An arginine on one helix of the target, a TATA-binding protein interacting (TIP20) domain-containing protein, lies where the heavy and light chains of a designed antibody Fv meet. It offers a positive charge, hydrogen-bond donors and a flat face to rest against. All structures and binding changes described here are computational predictions, not experimental observations.

Target sequence: MASSSADDDRDTLKRLKHLGRKLSKNLTSSVDNLLQLLDKLELVLSNLDQNPARPIQESLVLPMKTLISDELLRHTDDDVKISVTACLTEVARITAPNAPYEDEQMKVLVLI

Starting Fv: VH: QITLKESGPTLVKPTQTLTLTCTFSGFSLDEKYITMSWIRQPPGKALEWLASIYRKDYKYYNPSLKSRLTVTKDTSKNQVVLTMTNMDPVDTATYYCARINVFTFVYWGQGTLVTVSS VL: DIQMTQSPSSLSTSVGDRVTITCRASQDNQDNLAWYQQKPGKAPKLLIYDADLQRSGVASRFSGSGSGTDFTFTISSLQPEDVATYFCQQENIYGSTFGQGTKLEIK

Predicted structure:
Amino acid sequence: MASSSADDDRDTLKRLKHLGRKLSKNLTSSVDNLLQLLDKLELVLSNLDQNPARPIQESLVLPMKTLISDELLRHTDDDVKISVTACLTEVARITAPNAPYEDEQMKVLVLI
Amino acid sequence: QITLKESGPTLVKPTQTLTLTCTFSGFSLDEKYITMSWIRQPPGKALEWLASIYRKDYKYYNPSLKSRLTVTKDTSKNQVVLTMTNMDPVDTATYYCARINVFTFVYWGQGTLVTVSS
Amino acid sequence: DIQMTQSPSSLSTSVGDRVTITCRASQDNQDNLAWYQQKPGKAPKLLIYDADLQRSGVASRFSGSGSGTDFTFTISSLQPEDVATYFCQQENIYGSTFGQGTKLEIK
Repeated sequence: MASSSADDDRDTLKRLKHLGRKLSKNLTSSVDNLLQLLDKLELVLSNLDQNPARPIQESLVLPMKTLISDELLRHTDDDVKISVTACLTEVARITAPNAPYEDEQMKVLVLI
Repeated sequence: QITLKESGPTLVKPTQTLTLTCTFSGFSLDEKYITMSWIRQPPGKALEWLASIYRKDYKYYNPSLKSRLTVTKDTSKNQVVLTMTNMDPVDTATYYCARINVFTFVYWGQGTLVTVSS
Repeated sequence: DIQMTQSPSSLSTSVGDRVTITCRASQDNQDNLAWYQQKPGKAPKLLIYDADLQRSGVASRFSGSGSGTDFTFTISSLQPEDVATYFCQQENIYGSTFGQGTKLEIK
């Protein structure tokens, strides 16, 4: 079993910041590259508790913004769509009971 | 506890096909987004990536060896299998299976030495 | 196909010295670059990921830097237990290549 430690939390914060930046720079990249980034992001998100500490909340800003970009929300590949949806599901869990996005953005997410 | 173990023949004749099995425990291939990889290292030389299998059925091969390699998985047996055709003495190496984890852990098997000689 | 060219192939230096190893990728790979330490008879150990992120629990003397195609691994003050072979790796799910390795010895 993996042990929980301050070192693991520090790696999580570093990875989250890096993944947000990498994803935002690679929105039009190949399916394989996008899946790698989205899958890494989903795993990091899945390990976060609801209402995480402030440094982690701040590190979520870029990933959250990037996940609802037109390039990702309107992507044509089914696996990319599934991975984006999985990431958004984790974002909703982490921010509950608060809505993670503004009402207009939430309307678009419900439709897709 | 995560463990990986390579198994298969340790001696293969030139032109024969090598089949190696990686058997693992401590996780399931049904867990999300696990990459299983095969890497080899000839004695005294660099590591060489051979193949990876990712998600349900994404398979990736070293381009220089692609025509000789097949990777498959058997979720029910917790196994990943590598097949490499037309073995040659230059393919003598220690063969490793490995699992990649997003949290920067790479889990390696102990390796199995495969000698190709007549 | 991304090729990794690592230099030097071997290095002999003194305890306490700064060690620098470089790795050049044939193409920009979005900084998906890792550094590994391998001791004889052992599987490699990951030290640095994403070019410059130190794996937690790894000694602070190990660091990585660089971007694009040019990457550097540094040991700030060499210790006796750092005698090993060091590899860079282009790391992604659909293709991985390793540098040729640098054998580090203490003179």

Numbering runs sequentially along each chain. Binder residues are labelled heavy-chain or light-chain, and all others belong to the target.

The arginine is Arg15. At the start it hydrogen-bonds to the backbone of heavy-chain Val102, pairs with light-chain Asp50 and rests against light-chain Tyr49. Each variant is made from the incumbent, the best design so far, and its substitutions are carried forward only if it is predicted to bind better.

With serine in place of light-chain Leu53 and phenylalanine in place of light-chain Ile93, the Fv is predicted to bind more loosely. The CDR-L2 leucine lies against Lys14 and His18, whereas the CDR-L3 isoleucine has no steady partner. The variant cannot be placed reliably. Serine probably gives up the leucine's close nonpolar fit, though the added ring could also be responsible.

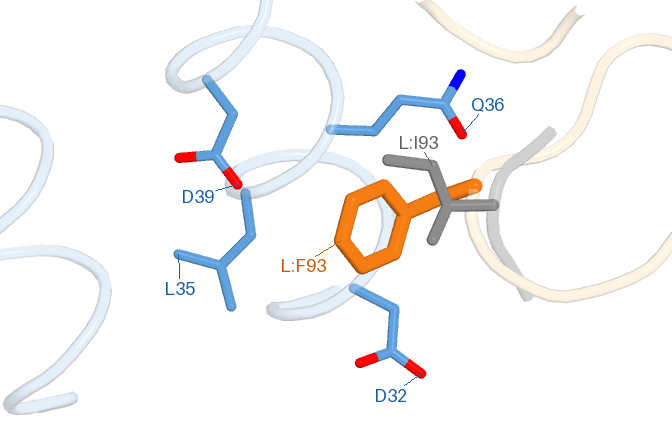
Phenylalanine (orange) in place of light-chain Ile93 (gray), overlaid on the earlier pose near target Gln36 and Asp39 (blue). Throughout, dashed lines are the polar contacts of just the one model drawn; the discussion ignores those that don't recur across predictions.

Glutamate in place of heavy-chain Phe103, set against the incumbent, gives worse predicted binding. The CDR-H3 ring leans on Leu43, and no dependable pose emerges for its replacement. A carboxylate is costly to strip of water, and a leucine neighbour would probably offer little in return.

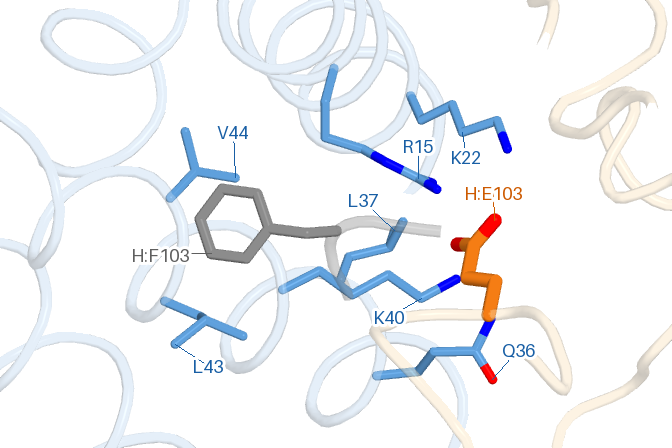
Glutamate in place of heavy-chain Phe103, overlaid on the earlier pose near Arg15, Lys40 and Leu43.

The variant with arginine in place of light-chain Ser56 and threonine in place of light-chain Glu91 is dropped for weaker predicted binding. The CDR-L2 serine touches Asp7 and bonds to Asp11 through both backbone and hydroxyl; the CDR-L3 glutamate has no lasting contact. The new pose is uncertain, but arginine may be too large here despite its complementary charge.

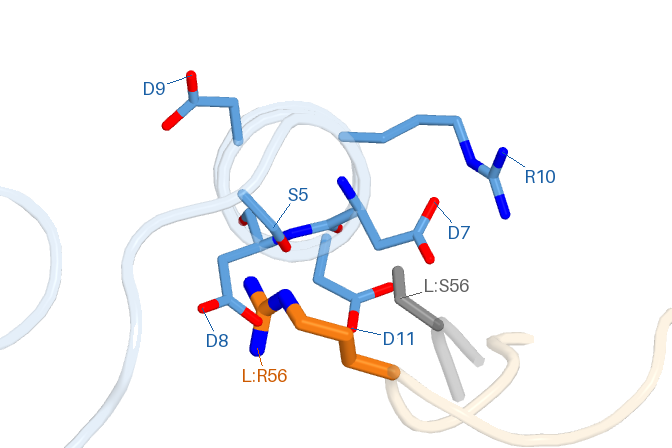
Arginine in place of light-chain Ser56, overlaid on the earlier pose near Asp7 and Asp11.

Carrying serine in place of light-chain Gln30, the Fv roughly matches the incumbent in predicted binding. This CDR-L1 glutamine hydrogen-bonds to Asn33. The serine's contacts are uncertain, but the tie suggests that bond is worth little.

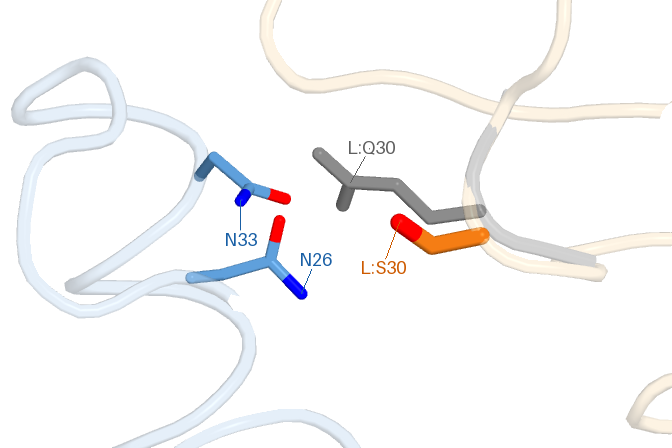
Serine in place of light-chain Gln30, overlaid on the earlier pose near Asn26 and Asn33.

Once it has arginine in place of heavy-chain Tyr54, glycine in place of heavy-chain Phe103 and aspartate in place of light-chain Glu91, the Fv is predicted to bind more tightly and becomes the incumbent. Neither the CDR-H2 arginine nor the aspartate finds a steady partner, and the glycine only grazes Arg15. Heavy-chain Val102 leaves Lys40, while heavy-chain Lys32 reaches Ser46 and pairs with Glu90. The gain may reflect a resettling of the heavy chain, for which no single substitution can be credited.

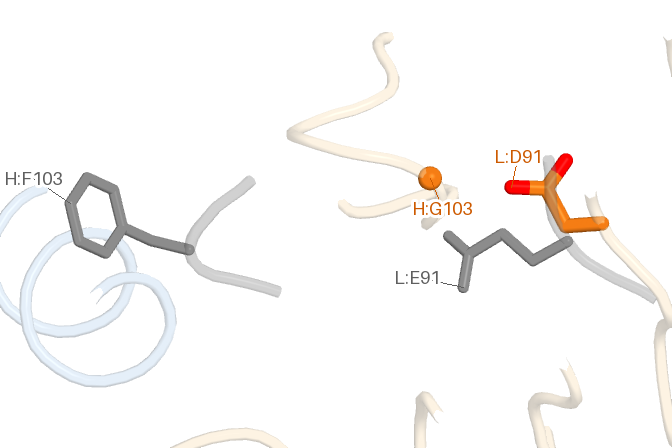
Glycine in place of heavy-chain Phe103 and aspartate in place of light-chain Glu91, with the old binder overlaid on the new pose.

Glutamate in place of heavy-chain Arg99, tryptophan in place of light-chain Tyr49 and phenylalanine in place of light-chain Leu53 together give worse computed binding than the incumbent. The framework tyrosine bonds to Asp11 and lies against Arg15, the leucine meets His18, and the CDR-H3 arginine has no lasting contact. Larger rings may crowd this helix, although no reliable pose confirms it.

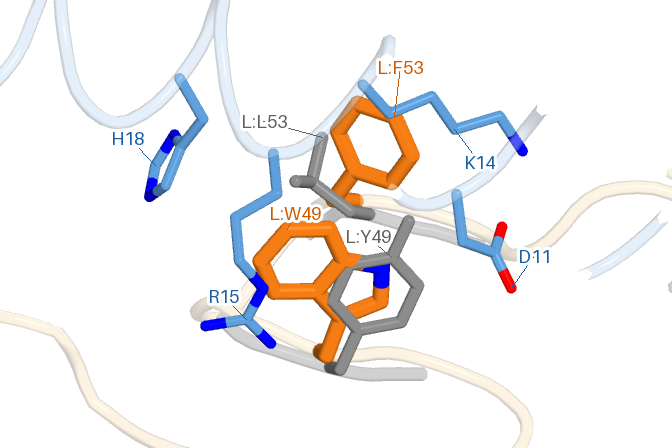
Tryptophan and phenylalanine in place of light-chain Tyr49 and Leu53, overlaid on the earlier pose near Asp11, Arg15 and His18.

The variant with serine in place of light-chain Asp31 brings no appreciable predicted gain or loss. Either CDR-L1 side chain merely brushes Lys22. Light-chain Gln30 loses its bond to Asn33, again at no evident cost.

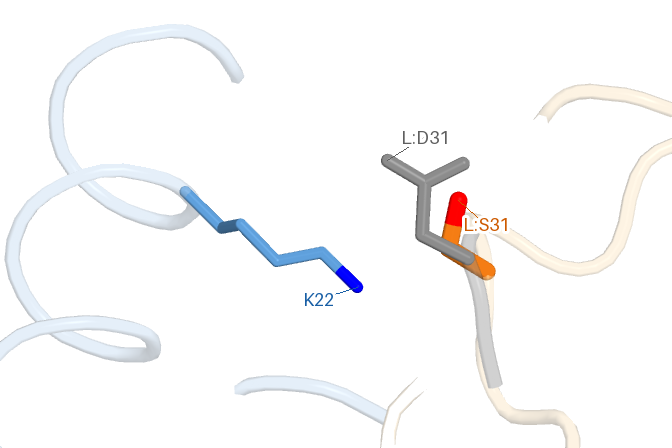
Serine in place of light-chain Asp31, beside Lys22.

An Fv carrying tryptophan in place of heavy-chain Tyr33, tyrosine in place of heavy-chain Arg99 and glycine in place of light-chain Tyr49 falls far below the incumbent in predicted binding. The original CDR-H1 tyrosine covers Glu42, Leu43 and Ser46. The variant has no trustworthy pose, but glycine necessarily removes the ring and hydroxyl that engage Asp11 and Arg15, a plausible part of the loss.

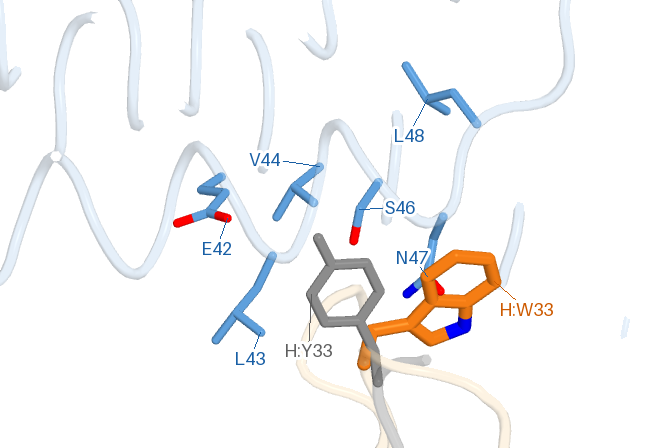
Tryptophan in place of heavy-chain Tyr33, overlaid on the earlier pose near Glu42, Leu43 and Ser46.

With lysine in place of heavy-chain Arg99, isoleucine in place of heavy-chain Val102 and aspartate in place of light-chain Ser56, the Fv is expected to bind far more loosely. The new contacts are unresolved. Aspartate would bring negative charge to Asp7 and Asp11, and isoleucine would add bulk where valine already meets Arg15; either could contribute.

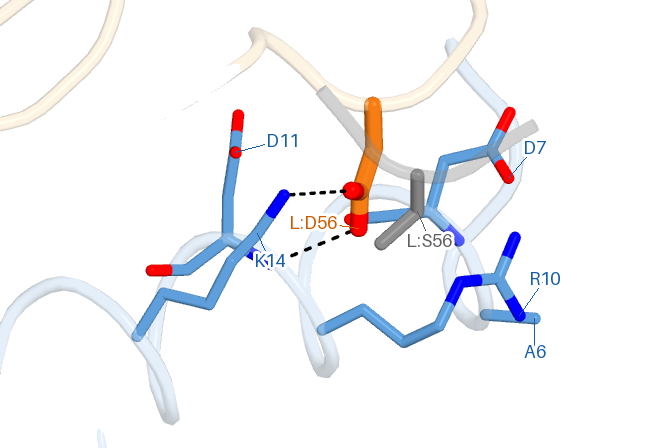
Aspartate in place of light-chain Ser56, near Asp7 and Asp11.

Arginine in place of light-chain Asn92 gives better predicted binding than the incumbent and is retained. Both CDR-L3 side chains only skim Gln36, and heavy-chain Lys32 loses its hold on Ser46 and Glu90. The contacts do not explain this gain.

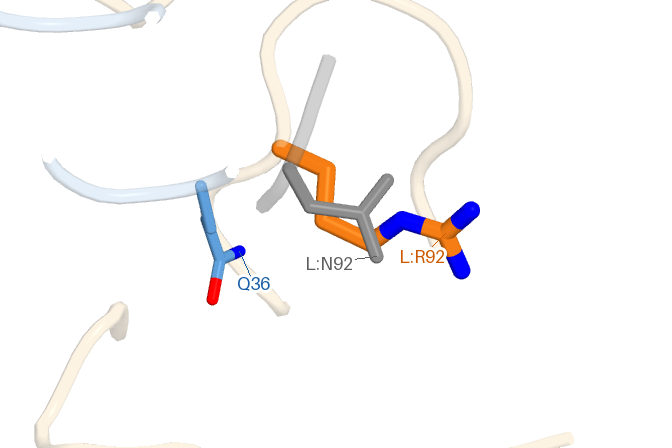
Arginine in place of light-chain Asn92, beside Gln36.

The variant with asparagine in place of heavy-chain Thr35 and glycine in place of heavy-chain Val102 is kept, with far better predicted binding. Where threonine has no steady partner, the CDR-H1 asparagine meets Leu43 and hydrogen-bonds to Ser46 and Asn47. Glycine gives up valine's packing against Asp11, Thr12 and Arg15, and the backbone bond to Arg15 passes to heavy-chain Asn101. Heavy-chain Arg54 reaches Leu43 and heavy-chain Arg99 reaches Asn47, while light-chain salt bridges to Asp8 and Arg15 disappear. A slimmer CDR-H3 may let the heavy chain settle closer, though the two substitutions are not tested apart.

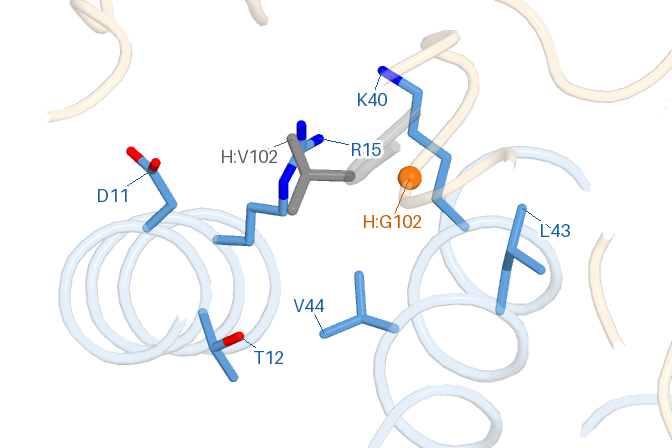
Glycine in place of heavy-chain Val102, near Arg15, Lys40, Leu43 and Val44.

Carrying arginine in place of heavy-chain Tyr33 and aspartate in place of light-chain Asn32, the Fv outperforms the incumbent in modelled binding and succeeds it. The CDR-L1 aspartate exchanges a hydrogen bond to Lys40 for salt bridges with Lys22 and Lys40, and CDR-L3 gains bonds to Gln36 and Asp39. The tyrosine has by now no consistent contact; the arginine reaches Ser46 and Arg93, despite the latter's like charge. Pairing with the lysines seems the likelier benefit, but it is not isolated.

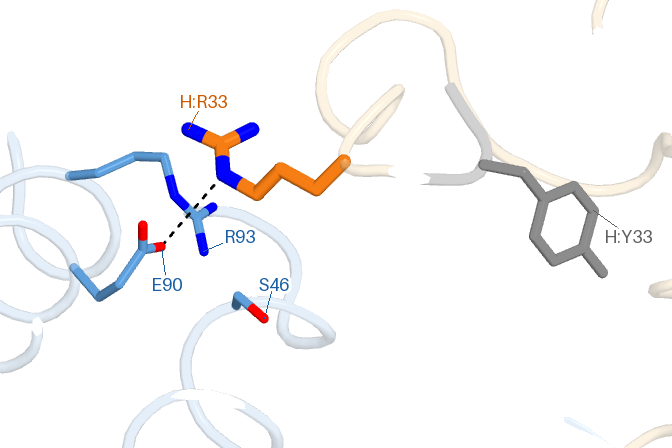
Arginine in place of heavy-chain Tyr33, near Ser46, Glu90 and Arg93, with the old binder overlaid on the new pose.

Once tyrosines stand in place of heavy-chain Arg54 and Arg55, the Fv is predicted to bind more loosely. Both CDR-H2 arginines pair with Glu42, and the second also with Glu90. The tyrosines preserve contact with Leu43 and hydrogen bonding to the glutamates, and heavy-chain Lys56 picks up Glu42. Neutral donors appear to be a poor exchange for charge here.

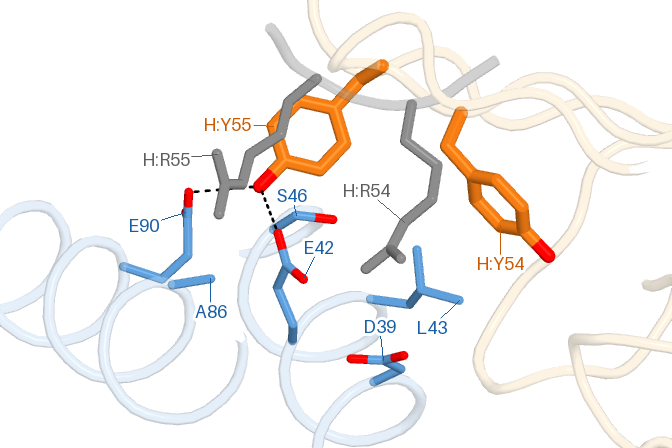
Tyrosines in place of heavy-chain Arg54 and Arg55, near Glu42, Leu43 and Glu90.

Glutamine in place of heavy-chain Tyr107 is about equivalent to the incumbent in computed binding. A CDR-H3 hydrogen bond to Asp8 goes, along with some contact elsewhere to Asp39, Leu43 and Asn47, so that bond seems dispensable.

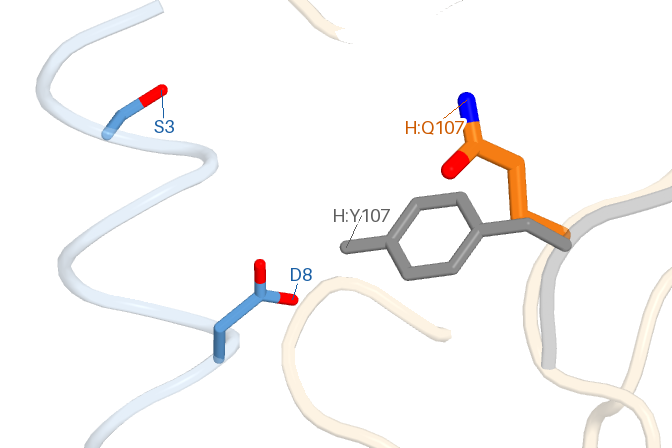
Glutamine in place of heavy-chain Tyr107, near Ser3 and Asp8.

The variant with glutamate in place of light-chain Asp50 neither gains nor loses appreciably in predicted binding. The longer CDR-L2 acid keeps Lys40, adds a salt bridge to Lys22 and bonds to His18, while heavy-chain Arg33 loses its packing against Arg93. Extra pairing may add little where the lysines already have acidic partners.

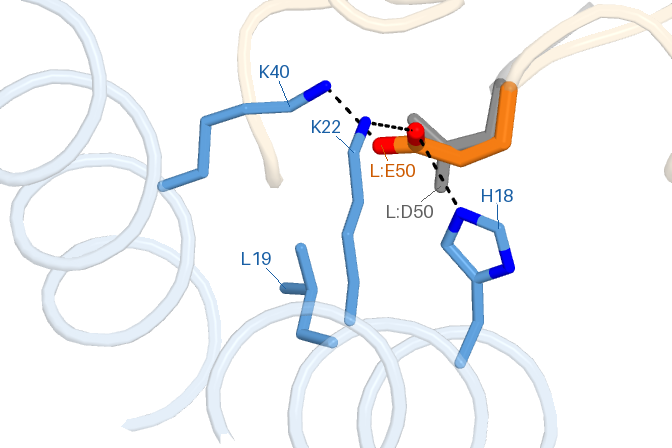
Glutamate in place of light-chain Asp50, near His18, Lys22 and Lys40.

An Fv bearing tyrosine in place of heavy-chain Arg54, histidine in place of heavy-chain Arg55 and leucine in place of light-chain Arg92 underperforms the incumbent in predicted binding. Histidine hydrogen-bonds to Glu42, but the CDR-H2 arginines' salt bridges are gone, and leucine scarcely reaches Gln36. This again suggests that CDR-H2 needs its charge.

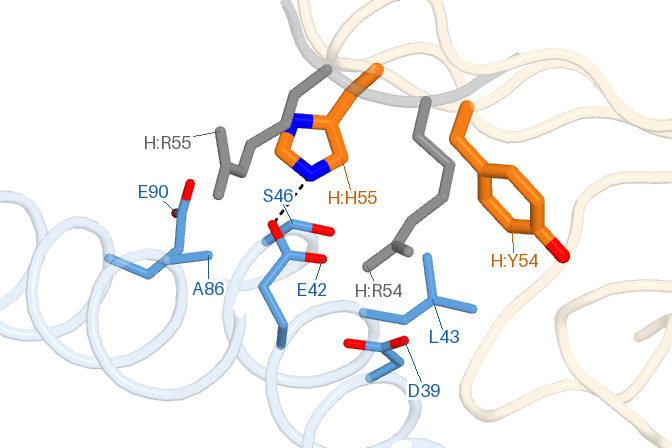
Tyrosine and histidine in place of heavy-chain Arg54 and Arg55, near Glu42, Ser46 and Glu90.

With phenylalanine in place of heavy-chain Arg55 and lysine in place of light-chain Tyr49, the Fv is expected to bind far more loosely. Phenylalanine rests on Ser46 and cannot pair with the glutamates. Lysine loses Asp11 and Lys14 and lies against the like-charged Arg15. New salt bridges elsewhere apparently fail to offset damage to both chains' contacts.

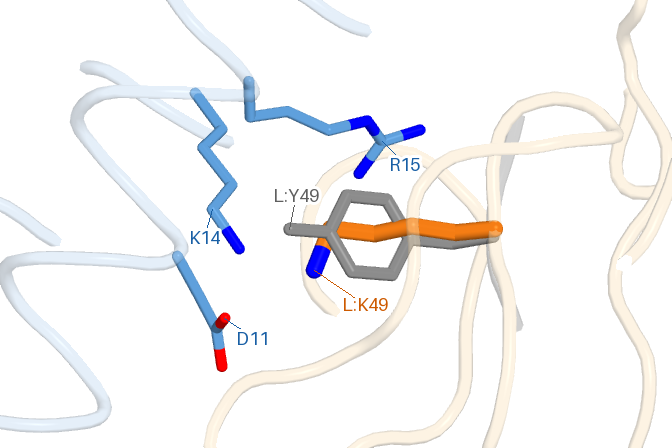
Lysine in place of light-chain Tyr49, near Asp11, Lys14 and Arg15.

Glutamines in place of heavy-chain Asn35 and Gly102, with histidine in place of heavy-chain Thr104, give far worse predicted binding than the incumbent. The first glutamine loses the bonds to Ser46 and Asn47. The second engages Thr12, Arg15 and Val44, and histidine preserves threonine's bond to Arg15, but heavy-chain Arg54 loses its salt bridge to Glu42. Added bulk may displace the heavy chain even while making contacts of its own.

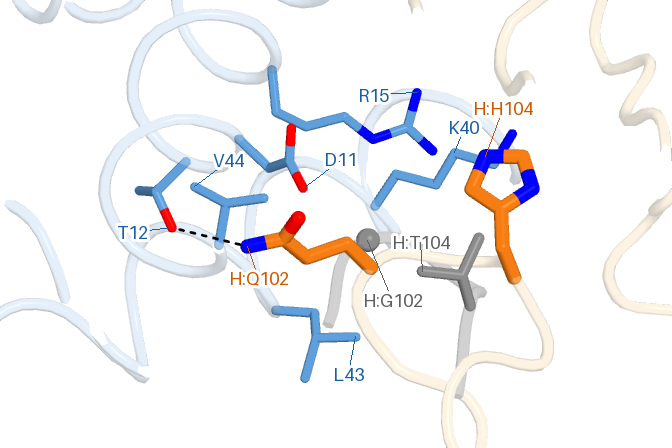
Glutamine and histidine in place of heavy-chain Gly102 and Thr104, near Thr12, Arg15 and Val44.

The best design is the standing incumbent, which has a confidently modelled interface and is predicted to bind far better than the start. It carries heavy-chain Arg33, Asn35, Arg54, Gly102 and Gly103, with light-chain Asp32, Asp91 and Arg92.

Final Fv: VH: QITLKESGPTLVKPTQTLTLTCTFSGFSLDEKRINMSWIRQPPGKALEWLASIRRKDYKYYNPSLKSRLTVTKDTSKNQVVLTMTNMDPVDTATYYCARINGGTFVYWGQGTLVTVSS VL: DIQMTQSPSSLSTSVGDRVTITCRASQDNQDDLAWYQQKPGKAPKLLIYDADLQRSGVASRFSGSGSGTDFTFTISSLQPEDVATYFCQQDRIYGSTFGQGTKLEIK

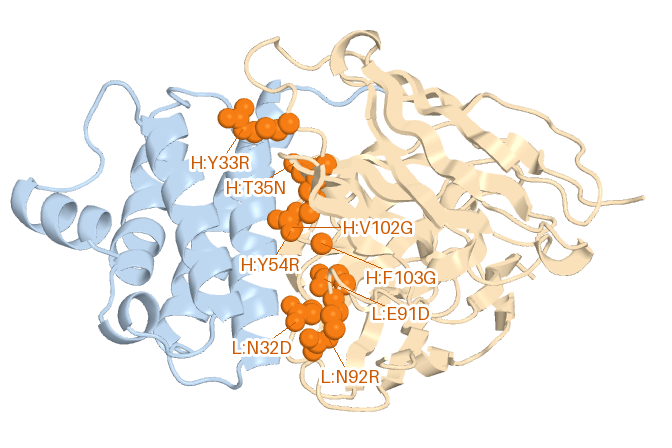
The final complex, with the target pale blue, the binder pale orange and side chains that differ from the start as orange spheres.

The predictions favor charge matched patch by patch: arginines at heavy-chain 54 and 55 facing Glu42 and Glu90, and acids at light-chain 32, 50 and 91 around Lys22 and Lys40. They favor a short amide at heavy-chain 35 for Ser46 and Asn47, and glycines at heavy-chain 102 and 103, with neighbouring residues bonding to Arg15. Along the stretch from Asp7 to His18, they favor keeping light-chain Tyr49, Leu53 and Ser56. Arginine at light-chain 92 is the only gain isolated by a single substitution; the other preferences are inferred largely from combinations.

The predictions disfavor neutral rings in place of the CDR-H2 arginines, bulk at heavy-chain 102, an acid at heavy-chain 103, either charge at light-chain 56 and every tested replacement of light-chain Tyr49.